A nanobody against a DUF6497 family protein from Roseovarius

The surface our nanobody covers is made mostly of strands, neighbouring loops and the tail of the target chain. It is largely nonpolar, with some charged side chains mixed in, and it belongs to a DUF6497 family protein from Roseovarius.

The target sequence is: MSFLALPSVAEPVTLPSGGQVDLHEILTESGDDAKVTRLRYVTIGYAPDAAGQDSTLRDATFLCQNRALPILSQPTDGQTIIISLADRAAPFGVMDASVAQIFEVFTVRNDTCIWEAF

The starting nanobody is: EVQLVESGGGLVQPGGSLRLSCAASGYTFGIDKMGWYRQAPGKGREFVAAIFWSGSTVYADSVKGRFTISRDNSKNTVYLQMNSLRAEDTAVYYCAARQFFSVVKSYWGQGTQVTVSS

Here is the predicted structure of the unmutated complex.
């Protein structure tokens, strides 16, 4: 099991920005040539879309590099990791304008999260 | 589907300025991120700048301090103010956009030529 969709982990993560997040959900998409893993985080006490983008990108990169890669244990080159930050839990795939949310996409290469701007 | 229409390219002398525009249409969800890539002859596509719905920005090191990205959310239009232009900025500039829920699909414009030549 690389990872299955799991309930949120109890221990919060402190980000380089100083903010805190809880891992709410991990989703692995199958059936394609490329593996996509989504780590969905919920922020504690701040809205991620109101934070400066440099800070949010740094935090998402930190989560990809220091939490997602270790959790996956054997990530494959070319694998996609999506880090999301939201101010509260929301069902995946449901558009809710009241949820402050951002997403960042990374491609794994040589055990490194490479940011995909688009 | 999302369609992107770029404008504002042209020929300019070194040290000059240009302002690129890109208008988005055909979207179903909010446009989370808009930005610019460029491609010089014989080179790969290079990230230039991105701006989120919130107004937060990210720049490539090569353009930081000279280029400014901005957006008008009421028109879903992104702008790139390019100042202190150099010969190495010569490229086709491509607009890019990502909808709020479309994390692995990006939309691209046709490109607009910027030529910096004395």
């Amino acid at each position: 099991m690389s990872f299955l969709a799991l309930p949120s982990v109890a221990e919060p993560v402190t980000l380089p920005s100083g903010g805190q997040v809880d891992l709410h959900e991990i989703l692995t998409e199958s059936g394609d040539d490329a593996k996509v893993t989504r780590l969905r985080y919920v922020t504690i006490g701040y809205a991620p879309d109101a934070a400066g983008q440099d800070s949010t990108l740094r935090d998402a990169t930190f989560l990809c590099q220091n939490r997602a890669l270790p959790i996956l244990s054997q990530p494959t080159d070319g694998q996609t990791i999506i880090i999301s930050l939201a101010d509260r839990a929301a069902p995946f795939g449901v558009m809710d304008a009241s949820v402050a949310q951002i997403f960042e996409v990374f491609t794994v290469r040589n055990d490194t999260c490479i940011w995909e701007a688009f | 589907e999302v369609q992107l229409v770029e404008s504002g390219g042209g020929l300019v002398q070194p040290g000059g300025s240009l302002r690129l525009s890109c208008a988005a249409s055909g979207y179903t969800f909010g446009i989370d991120k808009m930005g610019w890539y460029r491609q010089a002859p014989g080179k790969g596509r290079e990230f230039v700048a991105a701006i989120f719905w919130s107004g937060s920005t990210v720049y490539a090191d090569s353009v930081k301090g000279r280029f400014t990205i901005s957006r008008d959310n009421s028109k879903n239009t992104v702008y790139l103010q390019m100042n202190s232009l150099r010969a190495e900025d010569t490229a086709v500039y491509y607009c890019a956009a990502r909808q709020f829920f479309s994390v692995v699909k990006s939309y691209w414009g046709q490109g607009t030529q910027v030529t910096v030549s004395s």

Residues are numbered sequentially along each chain. Every structure here is a prediction, and every verdict on binding is computed from those structures rather than measured. Each step makes one or more swaps in the parent sequence, meaning the best design so far.

We begin with K33Y in CDR1, which ranks worse. The lysine forms a salt bridge with target E104, hydrogen bonds to the backbone of target A117 and lies against the target's last residue, F118. Tyrosine gives up the charge and flexibility that plausibly allow this, and the variant has no reliable modelled position on the target.

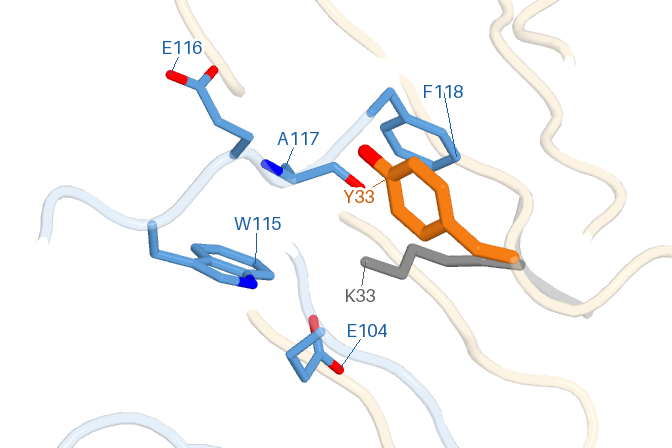
K33Y is overlaid on the parent pose near target E104, A117 and F118, with the old side chain gray, the new one orange and target residues blue. Dashes in these pictures mark polar contacts in a single prediction; only those that persist from model to model count as bonds in the text.

A96W, at the base of CDR3, is expected to hurt. The small alanine sits against target F118, and with tryptophan no convincing complex emerges. Perhaps the indole takes up space that the target's ring needs.

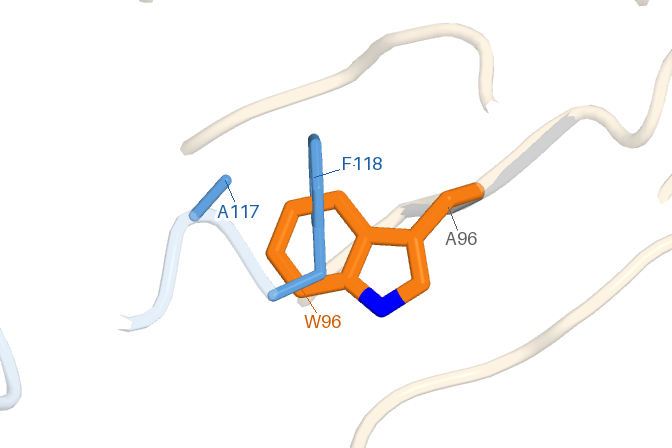
A96W is laid onto the parent pose beside target A117 and F118.

Together, G30I, V58I, A96F and F100Y are predicted to impair binding. Binder G30 has no steady partner, but V58 touches target W115, A96 touches target F118, and F100 meets target M95 and F103. The variant's placement is uncertain. Another large ring at binder position 96 is a suspect, though these swaps cannot be separated.

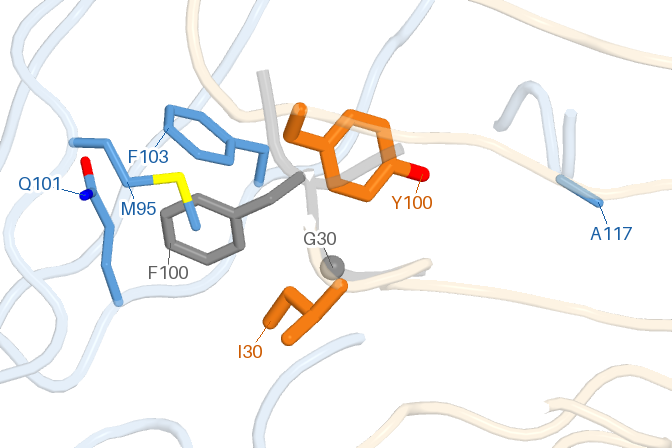
F100Y and G30I are superimposed on the parent pose, with target M95, Q101, F103 and A117.

With F29Y, F52T, A97P and F100G, predicted affinity is lower. In the parent sequence, F29 rests on target M95, F52 on target Q53 and E104, and F100 on target M95 and F103, while A97 only grazes target F118. No dependable pose remains. Removing aromatic surface could be responsible, as could a proline constraining CDR3.

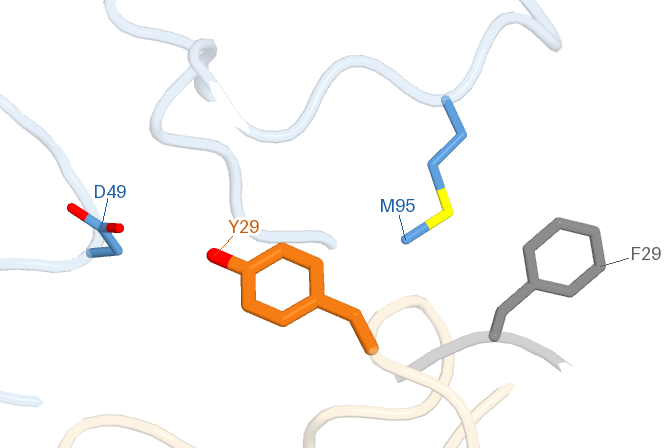
F29Y is overlaid on the parent pose with target D49 and M95.

The next step, K33I, S54N and R98F, is predicted to be damaging. Binder S54 has no consistent contact to lose, whereas K33 and R98 both flank target F118. Isoleucine cannot reproduce the lysine's polar bonds, which may matter, but the new complex is too uncertain to inspect.

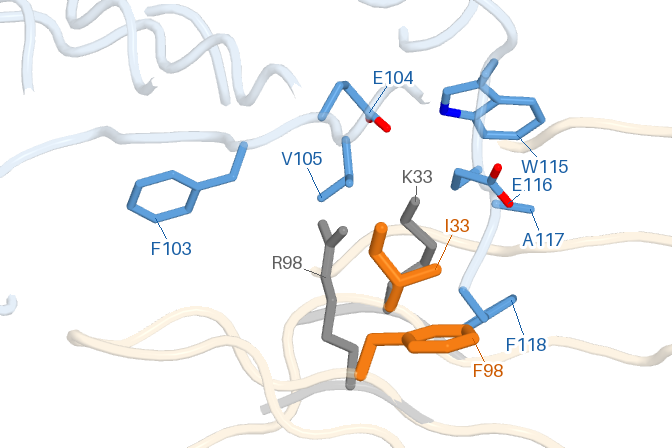
K33I and R98F are placed on the parent pose, with target E104, A117 and F118.

F52Y in CDR2 is predicted to improve binding. Phenylalanine lies against target Q53 and E104; tyrosine lies against target T56, I102 and E104 and hydrogen bonds to E104. Binder S56 loses its packing against target Q53. The hydroxyl probably suits this partly polar spot by adding a donor to the ring. F52Y joins the parent sequence.

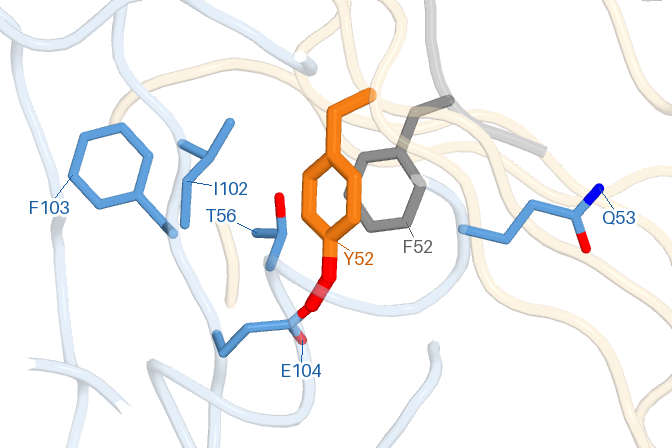
F52Y is shown with target Q53, T56, I102 and E104.

A50P, A97S and R98I are predicted to be tolerated, ranking about level. Binder P50 keeps target F118 and adds W115, binder S97 has no lasting contact, and binder I98 trades target F118 for F103. Binder F101 leaves target V94, and binder S106 leaves target F118. Gains and losses may cancel, and the swaps are not kept.

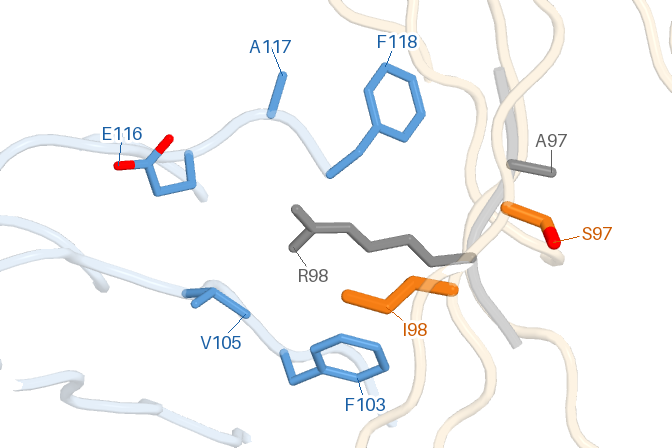
R98I and A97S appear with target F103, V105 and F118.

The combination Y52K, F100Y and F101Y ranks worse. The pose shifts, and binder K52 makes a salt bridge with target E104 in place of the tyrosine's contacts. The backbones of binder Y100 and S102 gain hydrogen bonds to target R38, and that of Y101 gains one to target G93. However, binder F47 loses target W115, S106 loses target F118, and K64 loses a salt bridge to target D54. The new bonds apparently do not repay those losses.

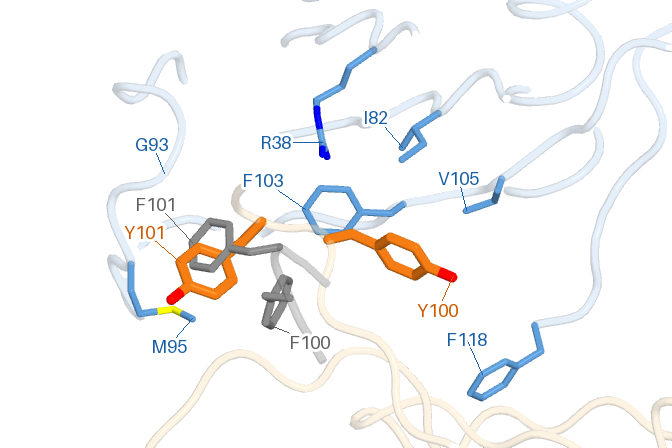
F101Y and F100Y are drawn among target R38, G93, M95, F103 and V105.

With D32S, Y59F and S106Y, predicted affinity is far lower. The original residues touch target F103, Q53 and F118, respectively, and the variant cannot be reliably placed. Binder Y106 might crowd target F118, although either accompanying swap could contribute.

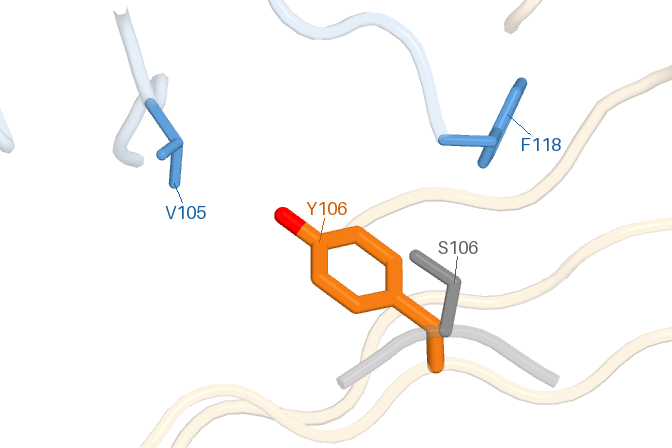
S106Y is shown beside target V105 and F118.

S56L, R98M, F100M and V103N leave predicted affinity about unchanged. Binder L56 loses serine's hydrogen bond to target T56, and binder N103 only skims target E29 and R38. Binder M98 spreads over target F103, V105 and F118, while binder M100 meets target I82 and F103. Flexible, nonpolar methionines seem to fit this patch, but the parent sequence stands.

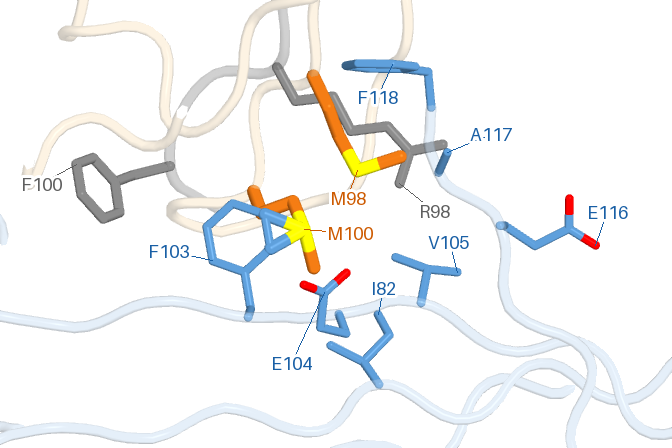
R98M and F100M are shown with target I82, F103, V105 and F118.

M34T, A96W and V103F are expected to hurt badly. Binder M34 just brushes target F118, A96 sits against it, and binder V103 has no stable contact in this parent sequence. No trustworthy pose results. A96W ranks worse alone in the starting design, so it is a likely contributor.

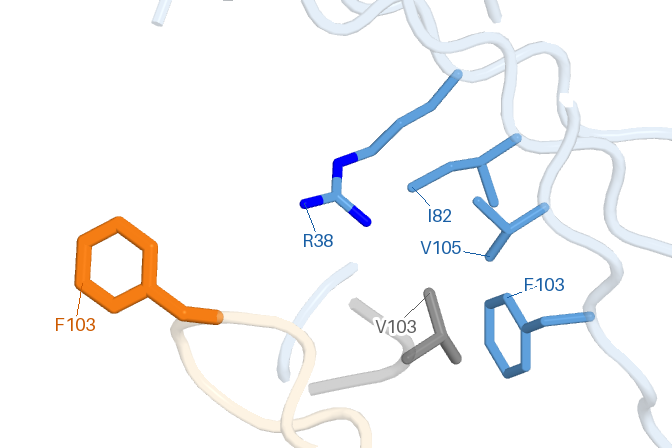
V103F is overlaid on the parent pose near target R38, I82, F103 and V105.

V103P alone, in CDR3, ranks about the same. Where valine has no steady partner, proline rests on target I82, F103 and V105. The contacts do not explain why this brings no gain, and the parent sequence stays as it is.

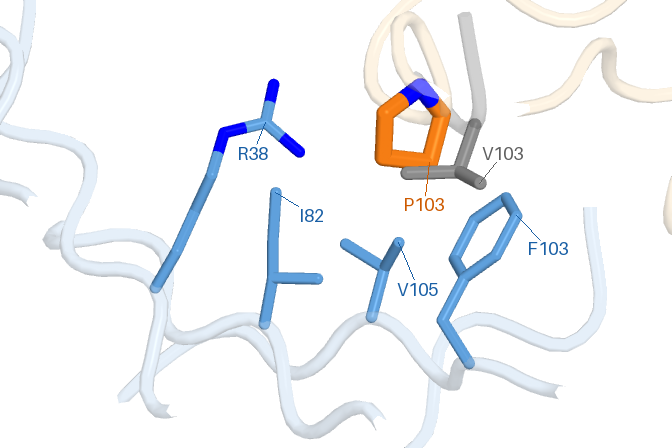
V103P appears with target R38, I82, F103 and V105.

V58W, A96M, A97I and S106V are predicted to impair binding. Binder V58 lies against target L57, but the larger tryptophan only grazes L57 and D54. Binder M96 and V106 still meet target F118, and binder I97 stays marginal. Binder F47 loses target W115, and K64 its salt bridge to target D54, suggesting that added bulk loosens the fit.

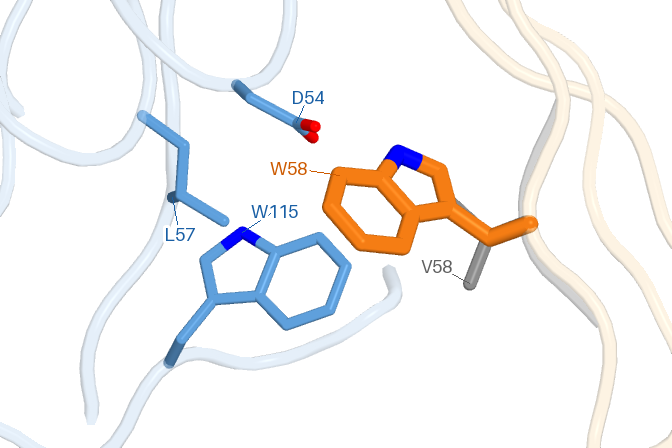
V58W is shown near target D54, L57 and W115, with the old binder laid onto the new pose.

F100L in CDR3 is predicted to be neutral. Leucine touches target M95, Q101 and F103 just as phenylalanine does, so nonpolar packing here seems not to require a ring. The parent sequence keeps F100.

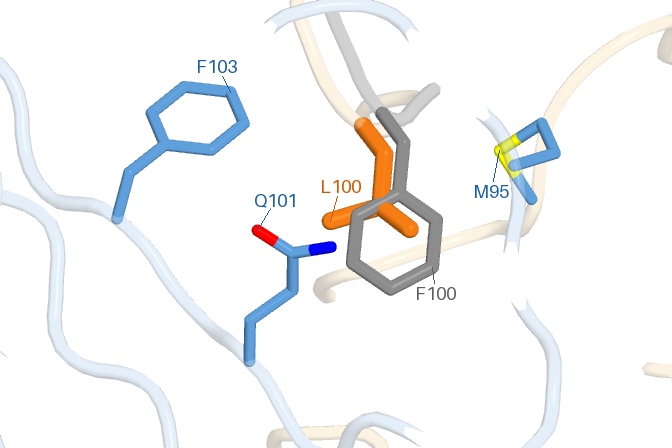
F100L is drawn beside target M95, Q101 and F103.

K33M, Y52S, S54G and S56L rank far worse. These swaps remove the side chains through which binder K33 and Y52 bond to target E104 and binder S56 bonds to target T56. No credible complex is found, plausibly because so much polar anchoring goes at once.

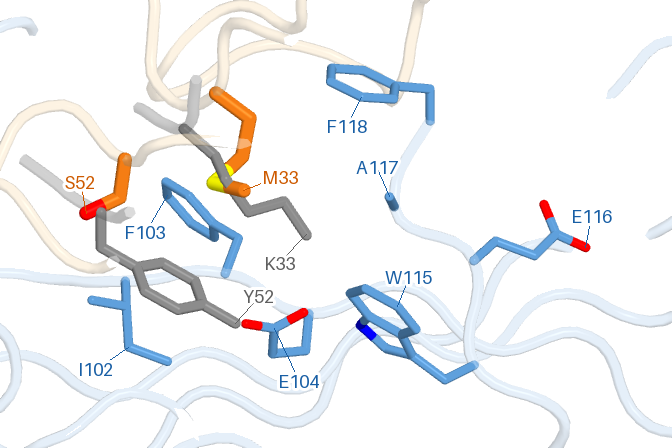
K33M and Y52S appear with target I102, E104, A117 and F118.

K33F, Y59G, R98W and F100Y are predicted to be severely damaging. Bulky rings replace binder K33 and R98 beside target F118, and glycine replaces the tyrosine touching target Q53. The pose is unresolved and no swap is isolated, but every uncharged replacement at binder position 33 has accompanied a loss.

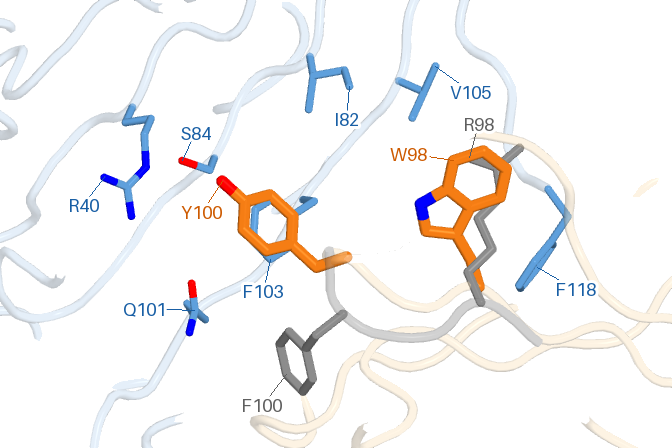
F100Y and R98W are laid onto the parent pose near target I82, Q101, F103 and F118.

S56G, V103P and V104I are expected to help. Binder G56 gives up the hydrogen bond to target T56, and binder P103 and I104 only brush the area around target I82. The benefit may be indirect: binder S54 now hydrogen bonds to target D49, and binder R98 to the backbone of target E116. V103P alone ranks about level, so the gain appears to need at least one of its companions. All three enter the parent sequence.

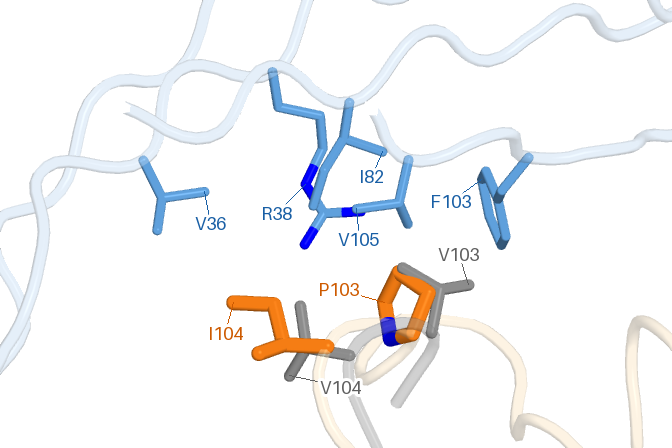
V103P and V104I are shown with target V36, R38, I82 and V105.

With K33R, G35A, W53S and S102G, predicted affinity is far higher. The pose shifts. Binder R33 stays against target F118 but exchanges lysine's polar bonds for a hydrogen bond to the backbone of target F103, while binder Y52 takes over the backbone of target A117. Binder A35 meets target F118, which glycine only grazes, and binder S53, like W53, has no steady partner. The backbones of binder G102 and F100 bond to target R38. These gains seem to outweigh lost packing by binder F47, A50 and Y52, though no single swap earns the credit. All four are kept.

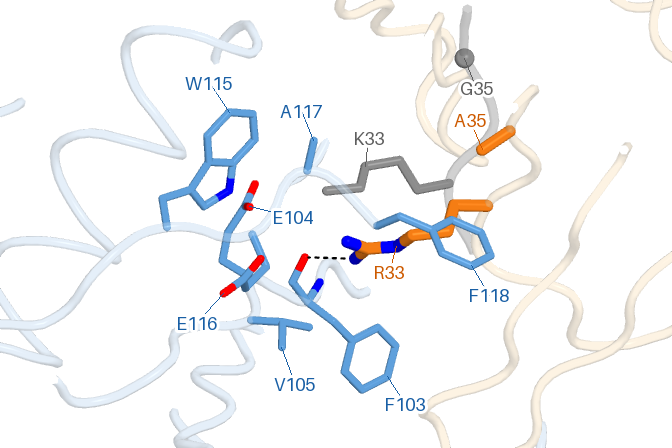
K33R and G35A appear with target F103, E104, A117 and F118.

This is the best design overall, ranking far better than the start, with a confidently predicted interface: EVQLVESGGGLVQPGGSLRLSCAASGYTFGIDRMAWYRQAPGKGREFVAAIYSSGGTVYADSVKGRFTISRDNSKNTVYLQMNSLRAEDTAVYYCAARQFFGPIKSYWGQGTQVTVSS

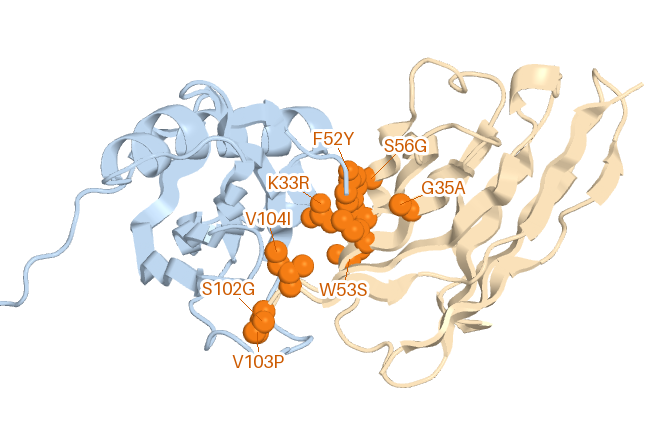
The final complex has the target in pale blue and the binder in pale orange, with side chains that differ from the start as orange spheres.

So what does this target want? The predictions favor a snug pocket for target F118, lined by small residues at binder positions 35 and 96, aromatic Y37, and the long side chains of R33 and R98. They favor a positively charged donor at binder position 33 and, at 52, a tyrosine that can both pack and hydrogen bond. They also favor nonpolar cover: binder F29 and F101 on target M95, a hydrophobic residue at binder position 100 on target F103, and binder P103 and I104 on target F92 and I82, with the CDR3 backbone available to target R38. They argue against large rings at binder position 96, uncharged residues at 33, and giving up the ring at 52, although much of that evidence comes from swaps made together.